# Side-chain recognition between a minibinder and the amidase AmpD

A phenylalanine, flanked by two acidic residues, lay in a loop of the site examined on 1,6-anhydro-N-acetylmuramyl-L-alanine amidase AmpD. Every outcome here rested on scoring the interface of a predicted structure, so neither structures nor outcomes were measured.

Target sequence: MNNLQIDQDGLASNVSFIHSPNQDARPAGHDIKLIVIHNISLPPNEYGSNGVIELFTNQLDPDAHPYYAEIHQLKVSSHFFIRRDGSVIQFVPCTQRAWHAGASNWQGQERCNDFSIGIELEGSDFEAFESPQYVAVNKLVTAIKQAYPIEDIVGHSDIAPSRKTDPGPYFDWSQVDTK

Starting binder, 74 residues: QYYADEYLTPEEQVEQRYEMADKALKQLSKHADVDGLDPSDYDFTDADQFKELMKKILEFAKENNLENLLTFQI

Modelled complex:
Amino acid sequence: MNNLQIDQDGLASNVSFIHSPNQDARPAGHDIKLIVIHNISLPPNEYGSNGVIELFTNQLDPDAHPYYAEIHQLKVSSHFFIRRDGSVIQFVPCTQRAWHAGASNWQGQERCNDFSIGIELEGSDFEAFESPQYVAVNKLVTAIKQAYPIEDIVGHSDIAPSRKTDPGPYFDWSQVDTK
Amino acid sequence: QYYADEYLTPEEQVEQRYEMADKALKQLSKHADVDGLDPSDYDFTDADQFKELMKKILEFAKENNLENLLTFQI
Repeated sequence: MNNLQIDQDGLASNVSFIHSPNQDARPAGHDIKLIVIHNISLPPNEYGSNGVIELFTNQLDPDAHPYYAEIHQLKVSSHFFIRRDGSVIQFVPCTQRAWHAGASNWQGQERCNDFSIGIELEGSDFEAFESPQYVAVNKLVTAIKQAYPIEDIVGHSDIAPSRKTDPGPYFDWSQVDTK
Repeated sequence: QYYADEYLTPEEQVEQRYEMADKALKQLSKHADVDGLDPSDYDFTDADQFKELMKKILEFAKENNLENLLTFQI
């Protein structure tokens, strides 16, 4: 049975929490209506390192990898990160705005960070995601829908189709319970 | 650079789509024949057509072991 719940402060139970400074207040009066699915891997196409955690906490070492030299100054985050084994880390309370969407539009509404929750899956555009990751996604989606009036679950590529490809062609949407 | 919100005009969206596809194809073309992956065959005012081409580009890169040439911005 799913024992993951989102509390009134927007924190998920039984999930590791690592504070990201890359967050701010959501605009007043906005419902949280959207879940946005991403993929990420740091170093690119490699899994299991601390790269994503370090990026989201402004600790990425520019000398550790050539790509890190390009991105280490970005101020970005997501609400949740799901490792290949299905373990979940929360960086930002759901009541706060995480910085995951960038320039975006969904059904005519701009600034998708204002009204969405970002879920990053450790992965890439080039291979399938793991079965435990879909289990974790569905647990999160269930808990988020119980706490907030979610209208849609989409990919980053759906809200930023001019510049983003994630979660990519190997993300199996049929394994996500969108009801 | 922040993932804070900003808005792109429809024209800017189309320009970014061509830039993204063109950059990817230029990298791949250094190592493989990319005939059949031509942005001009797609209507980039239609986001679904852009996504279709990008999917083919990603699949081409994977089939040719060129994935590491394609690093899209986080």

Each trial altered the working design, the best binder so far, and was compared with it. Residues belong to the binder unless marked as the target's.

1. Glu6Asp with Met20Tyr scored below the starting design. One substitution shortened an acidic loop residue, and the other put an aromatic ring on the first helix. Neither design could be placed reliably on the target, so contacts offered no explanation.

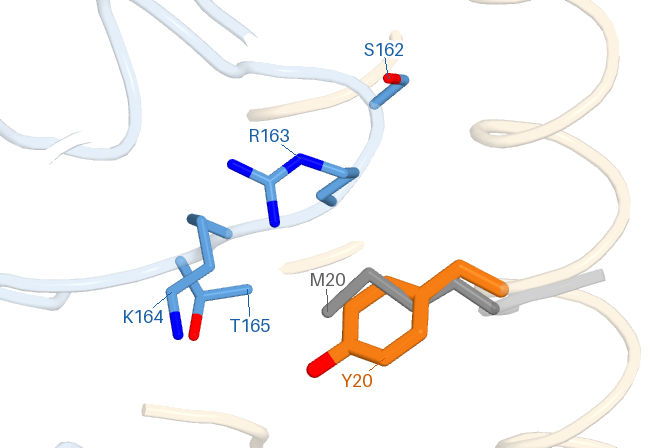
Met20Tyr near target Ser162 to Thr165, with the old side chain gray, the new one orange and target residues blue. These views use one predicted model apiece and draw its polar contacts as dashes; a bond that most other predictions lack is treated as absent in the text.

2. Lys51Ile and Phe72Arg together scored below the starting design. The second helix lost a positive charge and the C-terminal loop gained one in place of a ring, but the binder's position remained too uncertain to interpret.

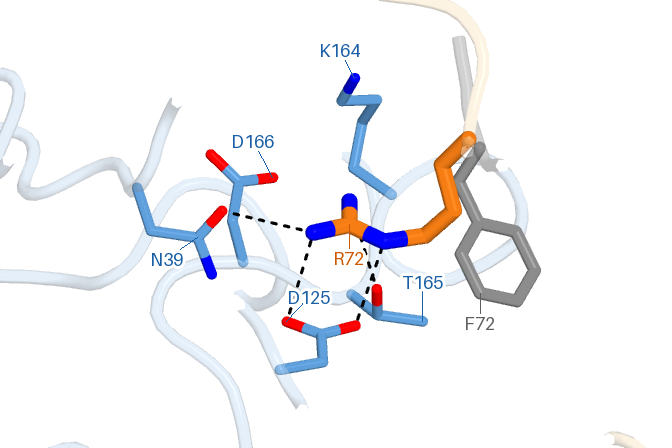
Phe72Arg with target Asn39, Asp125, Lys164, Thr165 and Asp166.

3. With Tyr3His and Leu70Val, the binder scored about level with the start. His3 grazed target Ala103 and Arg111, and Val70 rested against target Phe126. These contacts brought no clear advantage, and the starting design stayed.

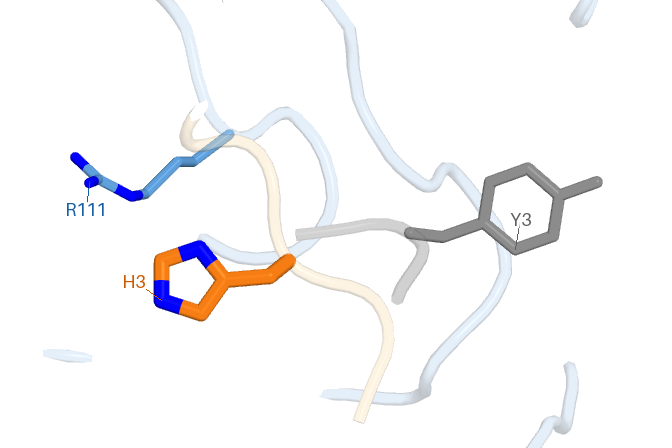
Tyr3His near target Arg111, with the old binder laid onto the new pose.

4. Tyr7Pro with Gln13Glu scored above the start and became the working design. Where there had been no dependable pose, Pro7 now lay against target Glu110, and Glu13, in the first helix, brushed target Ser162. Proline restricts the backbone and may have steadied the N-terminal loop, although neither substitution was tested alone.

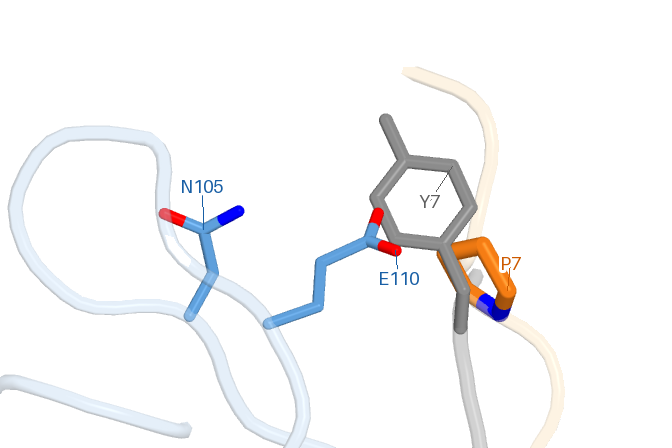
Tyr7Pro with target Asn105 and Glu110.

5. Tyr3Phe and Glu67Asp scored about the same as the working design and were not kept. Both conservative loop substitutions preserved their packing, position 3 against target Trp99 and position 67 against target Phe126. Elsewhere, Met20 reached target Lys164, while Ile74 left target Leu42 and Tyr67.

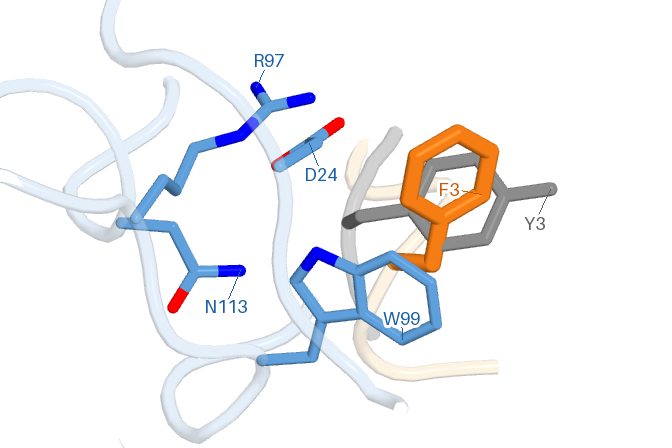
Tyr3Phe with target Asp24, Arg97, Trp99 and Asn113.

6. The pair Gln16Arg and Asn68Tyr scored far below the working design. Gln16, in the first helix, had hydrogen-bonded to target Ser162, and loop residue Asn68 had only skimmed target Asn45. The variant had no reliable placement. An arginine near target Arg163 may have been repelled, but the bulkier Tyr68 could also have been responsible.

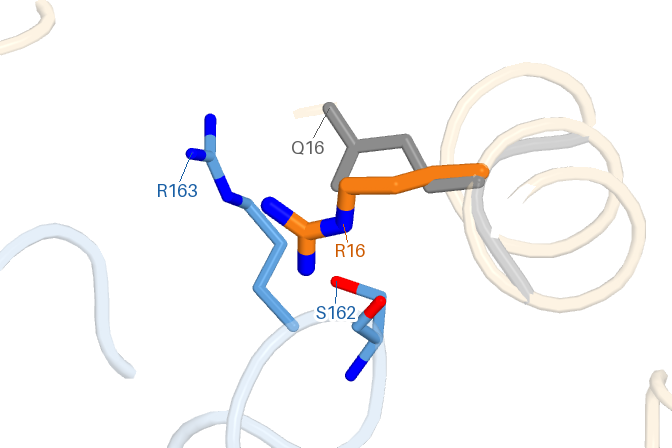
Gln16Arg near target Ser162 and Arg163, with the variant laid onto the earlier pose.

7. Thr71Tyr alone scored above the working design and was carried forward. In the C-terminal loop, threonine had touched target Tyr67. Tyrosine kept that contact, added packing against target Pro44 and hydrogen-bonded to the backbone of target Ser41, suggesting that a long ring with a polar tip suited this spot. Its neighbours also adjusted: the Phe72 backbone bonded to target Lys164, Phe72 and Gln73 met target Thr165 and Asn39 respectively, and Ile74 left target Leu42 and Tyr67.

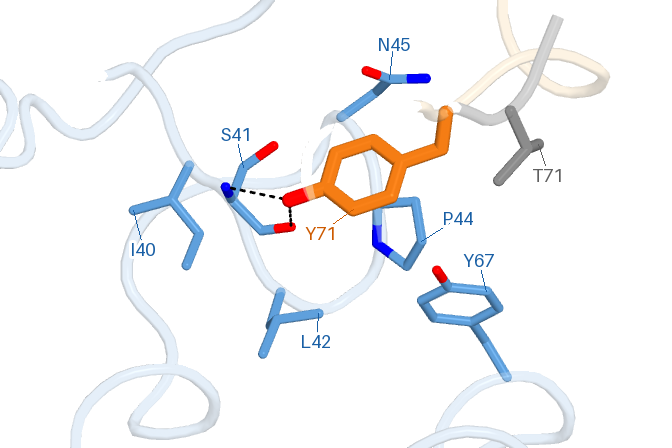
Thr71Tyr with target Ser41, Pro44 and Tyr67.

8. Combining Tyr3Asp with Tyr71His gave a score below the working design. Position 3 exchanged packing against target Lys75 and Trp99 for target Gly102 and Asn113. His71 kept the ring contacts but lost the bond to target Ser41, plausibly through shorter reach, which may have contributed to the decline. Asn68 gained a hydrogen bond to target Asn45, and Ala47 left target Pro161.

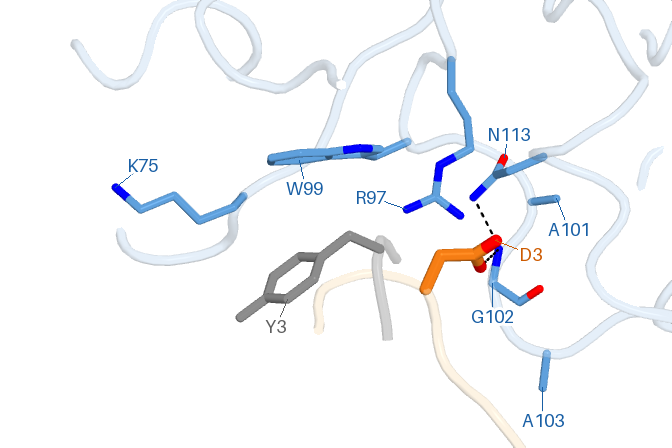
Tyr3Asp with target Lys75, Trp99, Gly102 and Asn113.

9. Asp5Glu and Phe50Thr scored above the working design, and both were kept. Loop residue Asp5 had packed against the target and formed a salt bridge with its Arg111, whereas Glu5 made only glancing contact. In the second helix, Phe50 had covered target Pro161 and Ser162, while Thr50 scarcely reached the proline. These losses did not explain the gain. It may have come from the first helix, where Glu13 now hydrogen-bonded to target Ser162 and Met20 settled against the same serine.

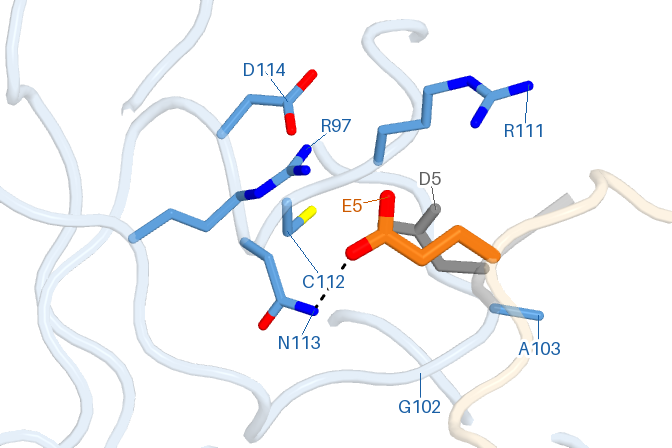
Asp5Glu with target Arg97, Gly102, Ala103 and Arg111.

10. Ala4Pro with Phe72Tyr scored far below the working design. Position 4 had no steady contact before or after. Tyr72 lay against target Tyr67, giving up phenylalanine's packing against target Thr165 and its backbone bond to target Lys164. Tyr71, Gln73 and Ile74 lost hydrogen bonds too, which pointed to a disturbed C-terminal loop.

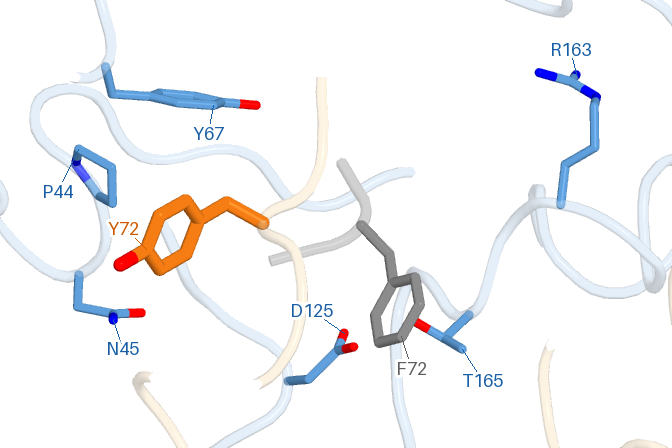
Phe72Tyr with target Pro44, Tyr67, Asp125 and Thr165.

11. Tyr3Asp with Ala4Pro scored above the working design and replaced it. Tyr3 had hydrogen-bonded to target Arg97 and leaned on target Trp99; Asp3 instead formed a salt bridge with target Arg111. Position 4, previously unengaged, made a backbone-to-backbone hydrogen bond with target Ala103, and Glu5 gained packing against target Gly102. Each substitution had appeared in a losing pair, so either they worked together or their earlier partners had masked a benefit.

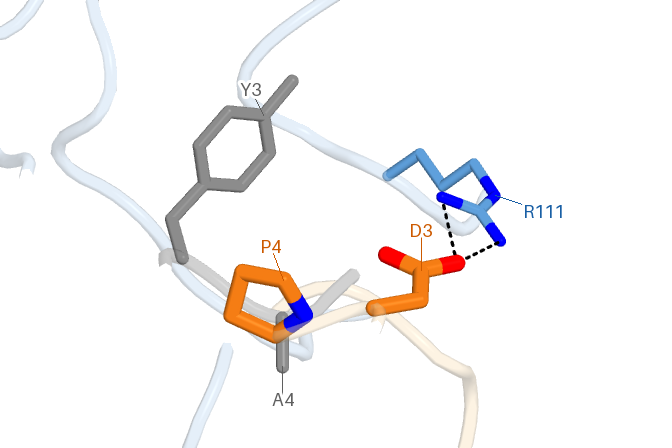
Tyr3Asp and Ala4Pro near target Arg111, with the old binder laid onto the new pose.

12. On its own, Glu5Asp scored below the working design. The shorter acid kept a salt bridge with target Arg97 and added one with target Arg111, while staying near the like charge of target Asp114. It lost its hydrogen bond to target Asn113, however, and Glu13 lost its bond to target Ser162. Glutamate's extra length perhaps let the loop and helix engage more comfortably together.

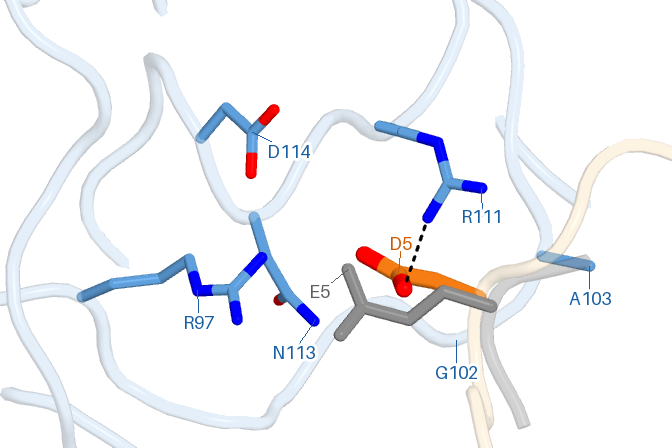
Glu5Asp with target Arg97, Arg111, Asn113 and Asp114.

13. Phe72Tyr, now made alone, scored below the working design. The residue again abandoned target Lys164 and Thr165 for target Tyr67, and Gln73 lost its hydrogen bond and packing with target Asn39. The added hydroxyl apparently did not fit where the plain ring had sat.

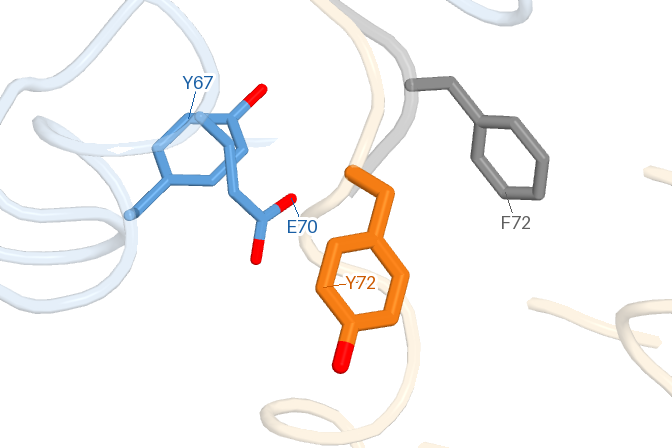
Phe72Tyr near target Tyr67 and Glu70, with the old binder laid onto the new pose.

14. A variant carrying Tyr71Phe and Ile74Glu scored far below the working design. Phe71 retained the ring packing but had no hydroxyl for target Ser41. The terminal Ile74 had nestled against target Ile40, Tyr67 and Ile71; the charged Glu74 traded this hydrophobic patch for a backbone hydrogen bond to target His156. The binder shifted, and its first helix lost contacts with target Pro161 and Ser162. Either substitution could have contributed.

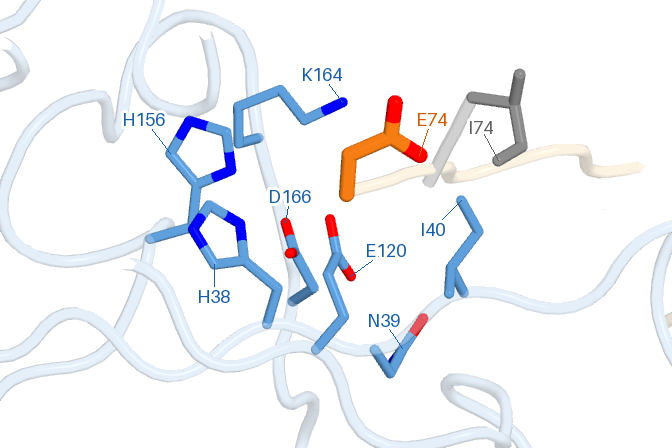
Ile74Glu near target Ile40, His156 and Lys164, with the old binder laid onto the new pose.

15. Glu5Phe and Gln16Tyr together scored far below the working design. Phe5 made a backbone bond to target Arg111 but lacked glutamate's links to target Arg97 and Asn113. Tyr16 lay against target Arg163 instead of bonding to target Ser162. Glu13 and Gln73 also lost hydrogen bonds, and new contacts from Arg17 and Thr50 around target Ser162 evidently did not compensate.

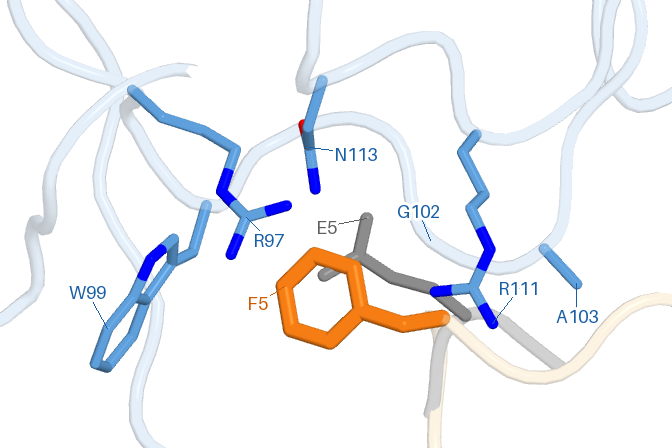
Glu5Phe with target Arg97, Arg111 and Asn113.

16. With Glu5Asp and Tyr71His, the score fell far below that of the working design. Asp5 held target Arg97 and Asn113 but no longer packed against target Gly102. His71 again kept its packing and missed target Ser41, while Ile74 gained contact with target Leu74. The costs of two shortened side chains may have added up.

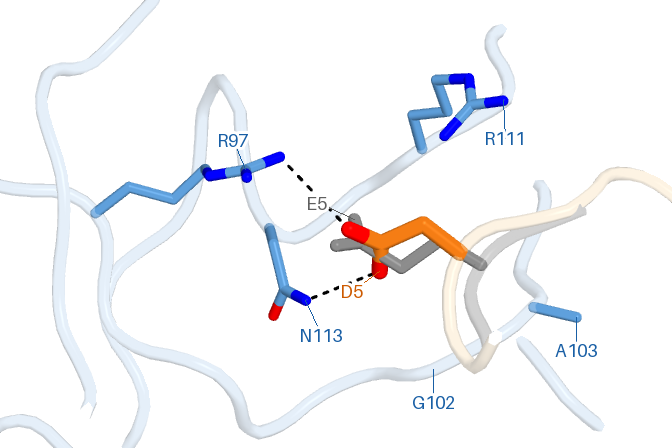
Glu5Asp with target Arg97, Gly102 and Asn113.

17. Gln16Ser scored roughly level with the working design and was not adopted. Glutamine had hydrogen-bonded to target Ser162, and serine bonded to that residue's backbone, so a smaller polar group seemed able to fill the role.

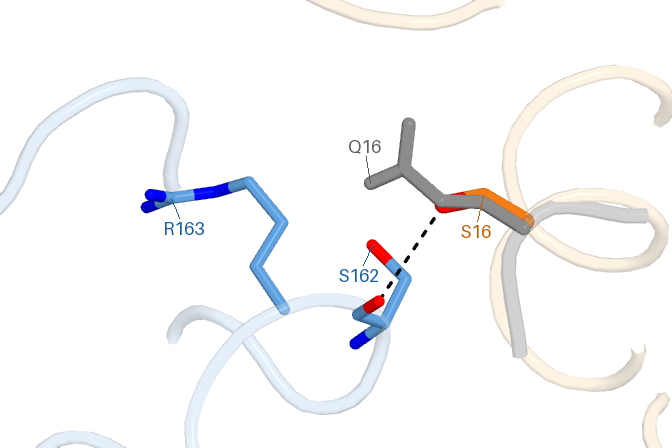
Gln16Ser with target Ser162 and Arg163.

18. Glu13Ser with Lys51Tyr scored far below the working design. Glu13 had hydrogen-bonded to target Ser162, and Lys51 had formed a salt bridge with target Asp158. The variant could not be placed with confidence, possibly because each helix had lost a polar anchor.

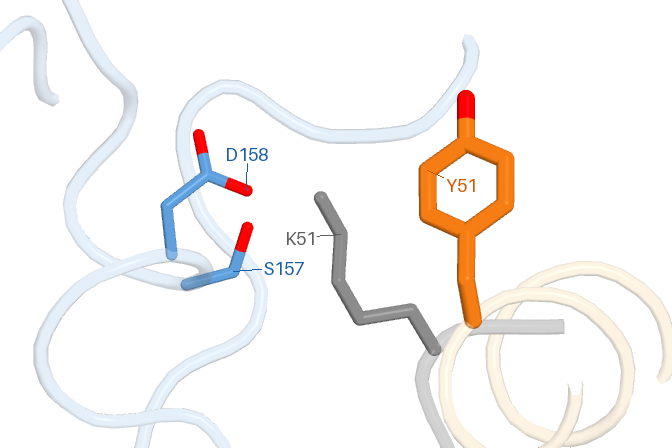
Lys51Tyr near target Ser157 and Asp158, with the variant laid onto the earlier pose.

The best design came from trial 11 and carried Tyr3Asp, Ala4Pro, Asp5Glu, Tyr7Pro, Gln13Glu, Phe50Thr and Thr71Tyr. It scored far above the start, with a confidently predicted interface.

Final sequence: QYDPEEPLTPEEEVEQRYEMADKALKQLSKHADVDGLDPSDYDFTDADQTKELMKKILEFAKENNLENLLYFQI

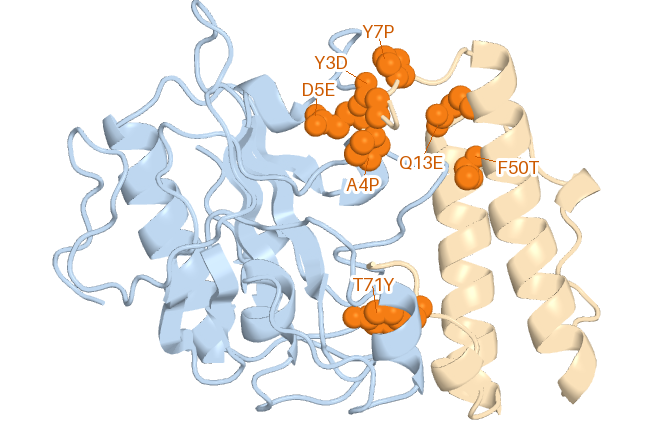
The final complex, with the target pale blue, the binder pale orange and side chains that differ from the start as orange spheres.

The predictions favored an acidic, proline-containing N-terminal loop, with Asp3 and Glu6 paired with target Arg111, Glu5 with target Arg97, and Pro4 and Pro7 against target Ala103 and Glu110. On the helices, they favored hydrogen-bonding side chains at positions 13 and 16 facing target Ser162, and Lys51 opposite target Asp158. Leu58 and Lys62 packed against target Phe126, though neither was varied. At the C-terminus, the preferred set was Tyr71 reaching target Ser41, Phe72 against target Thr165 and hydrophobic Ile74 beside target Ile40.

The clearest predicted changes to avoid were shortening Glu5 in the final loop and adding a hydroxyl to Phe72. Paired substitutions argued less directly against removing the Tyr71 hydroxyl, charging the side chain at position 74, putting bulky residues at positions 5 and 16, or replacing Glu13 and Lys51.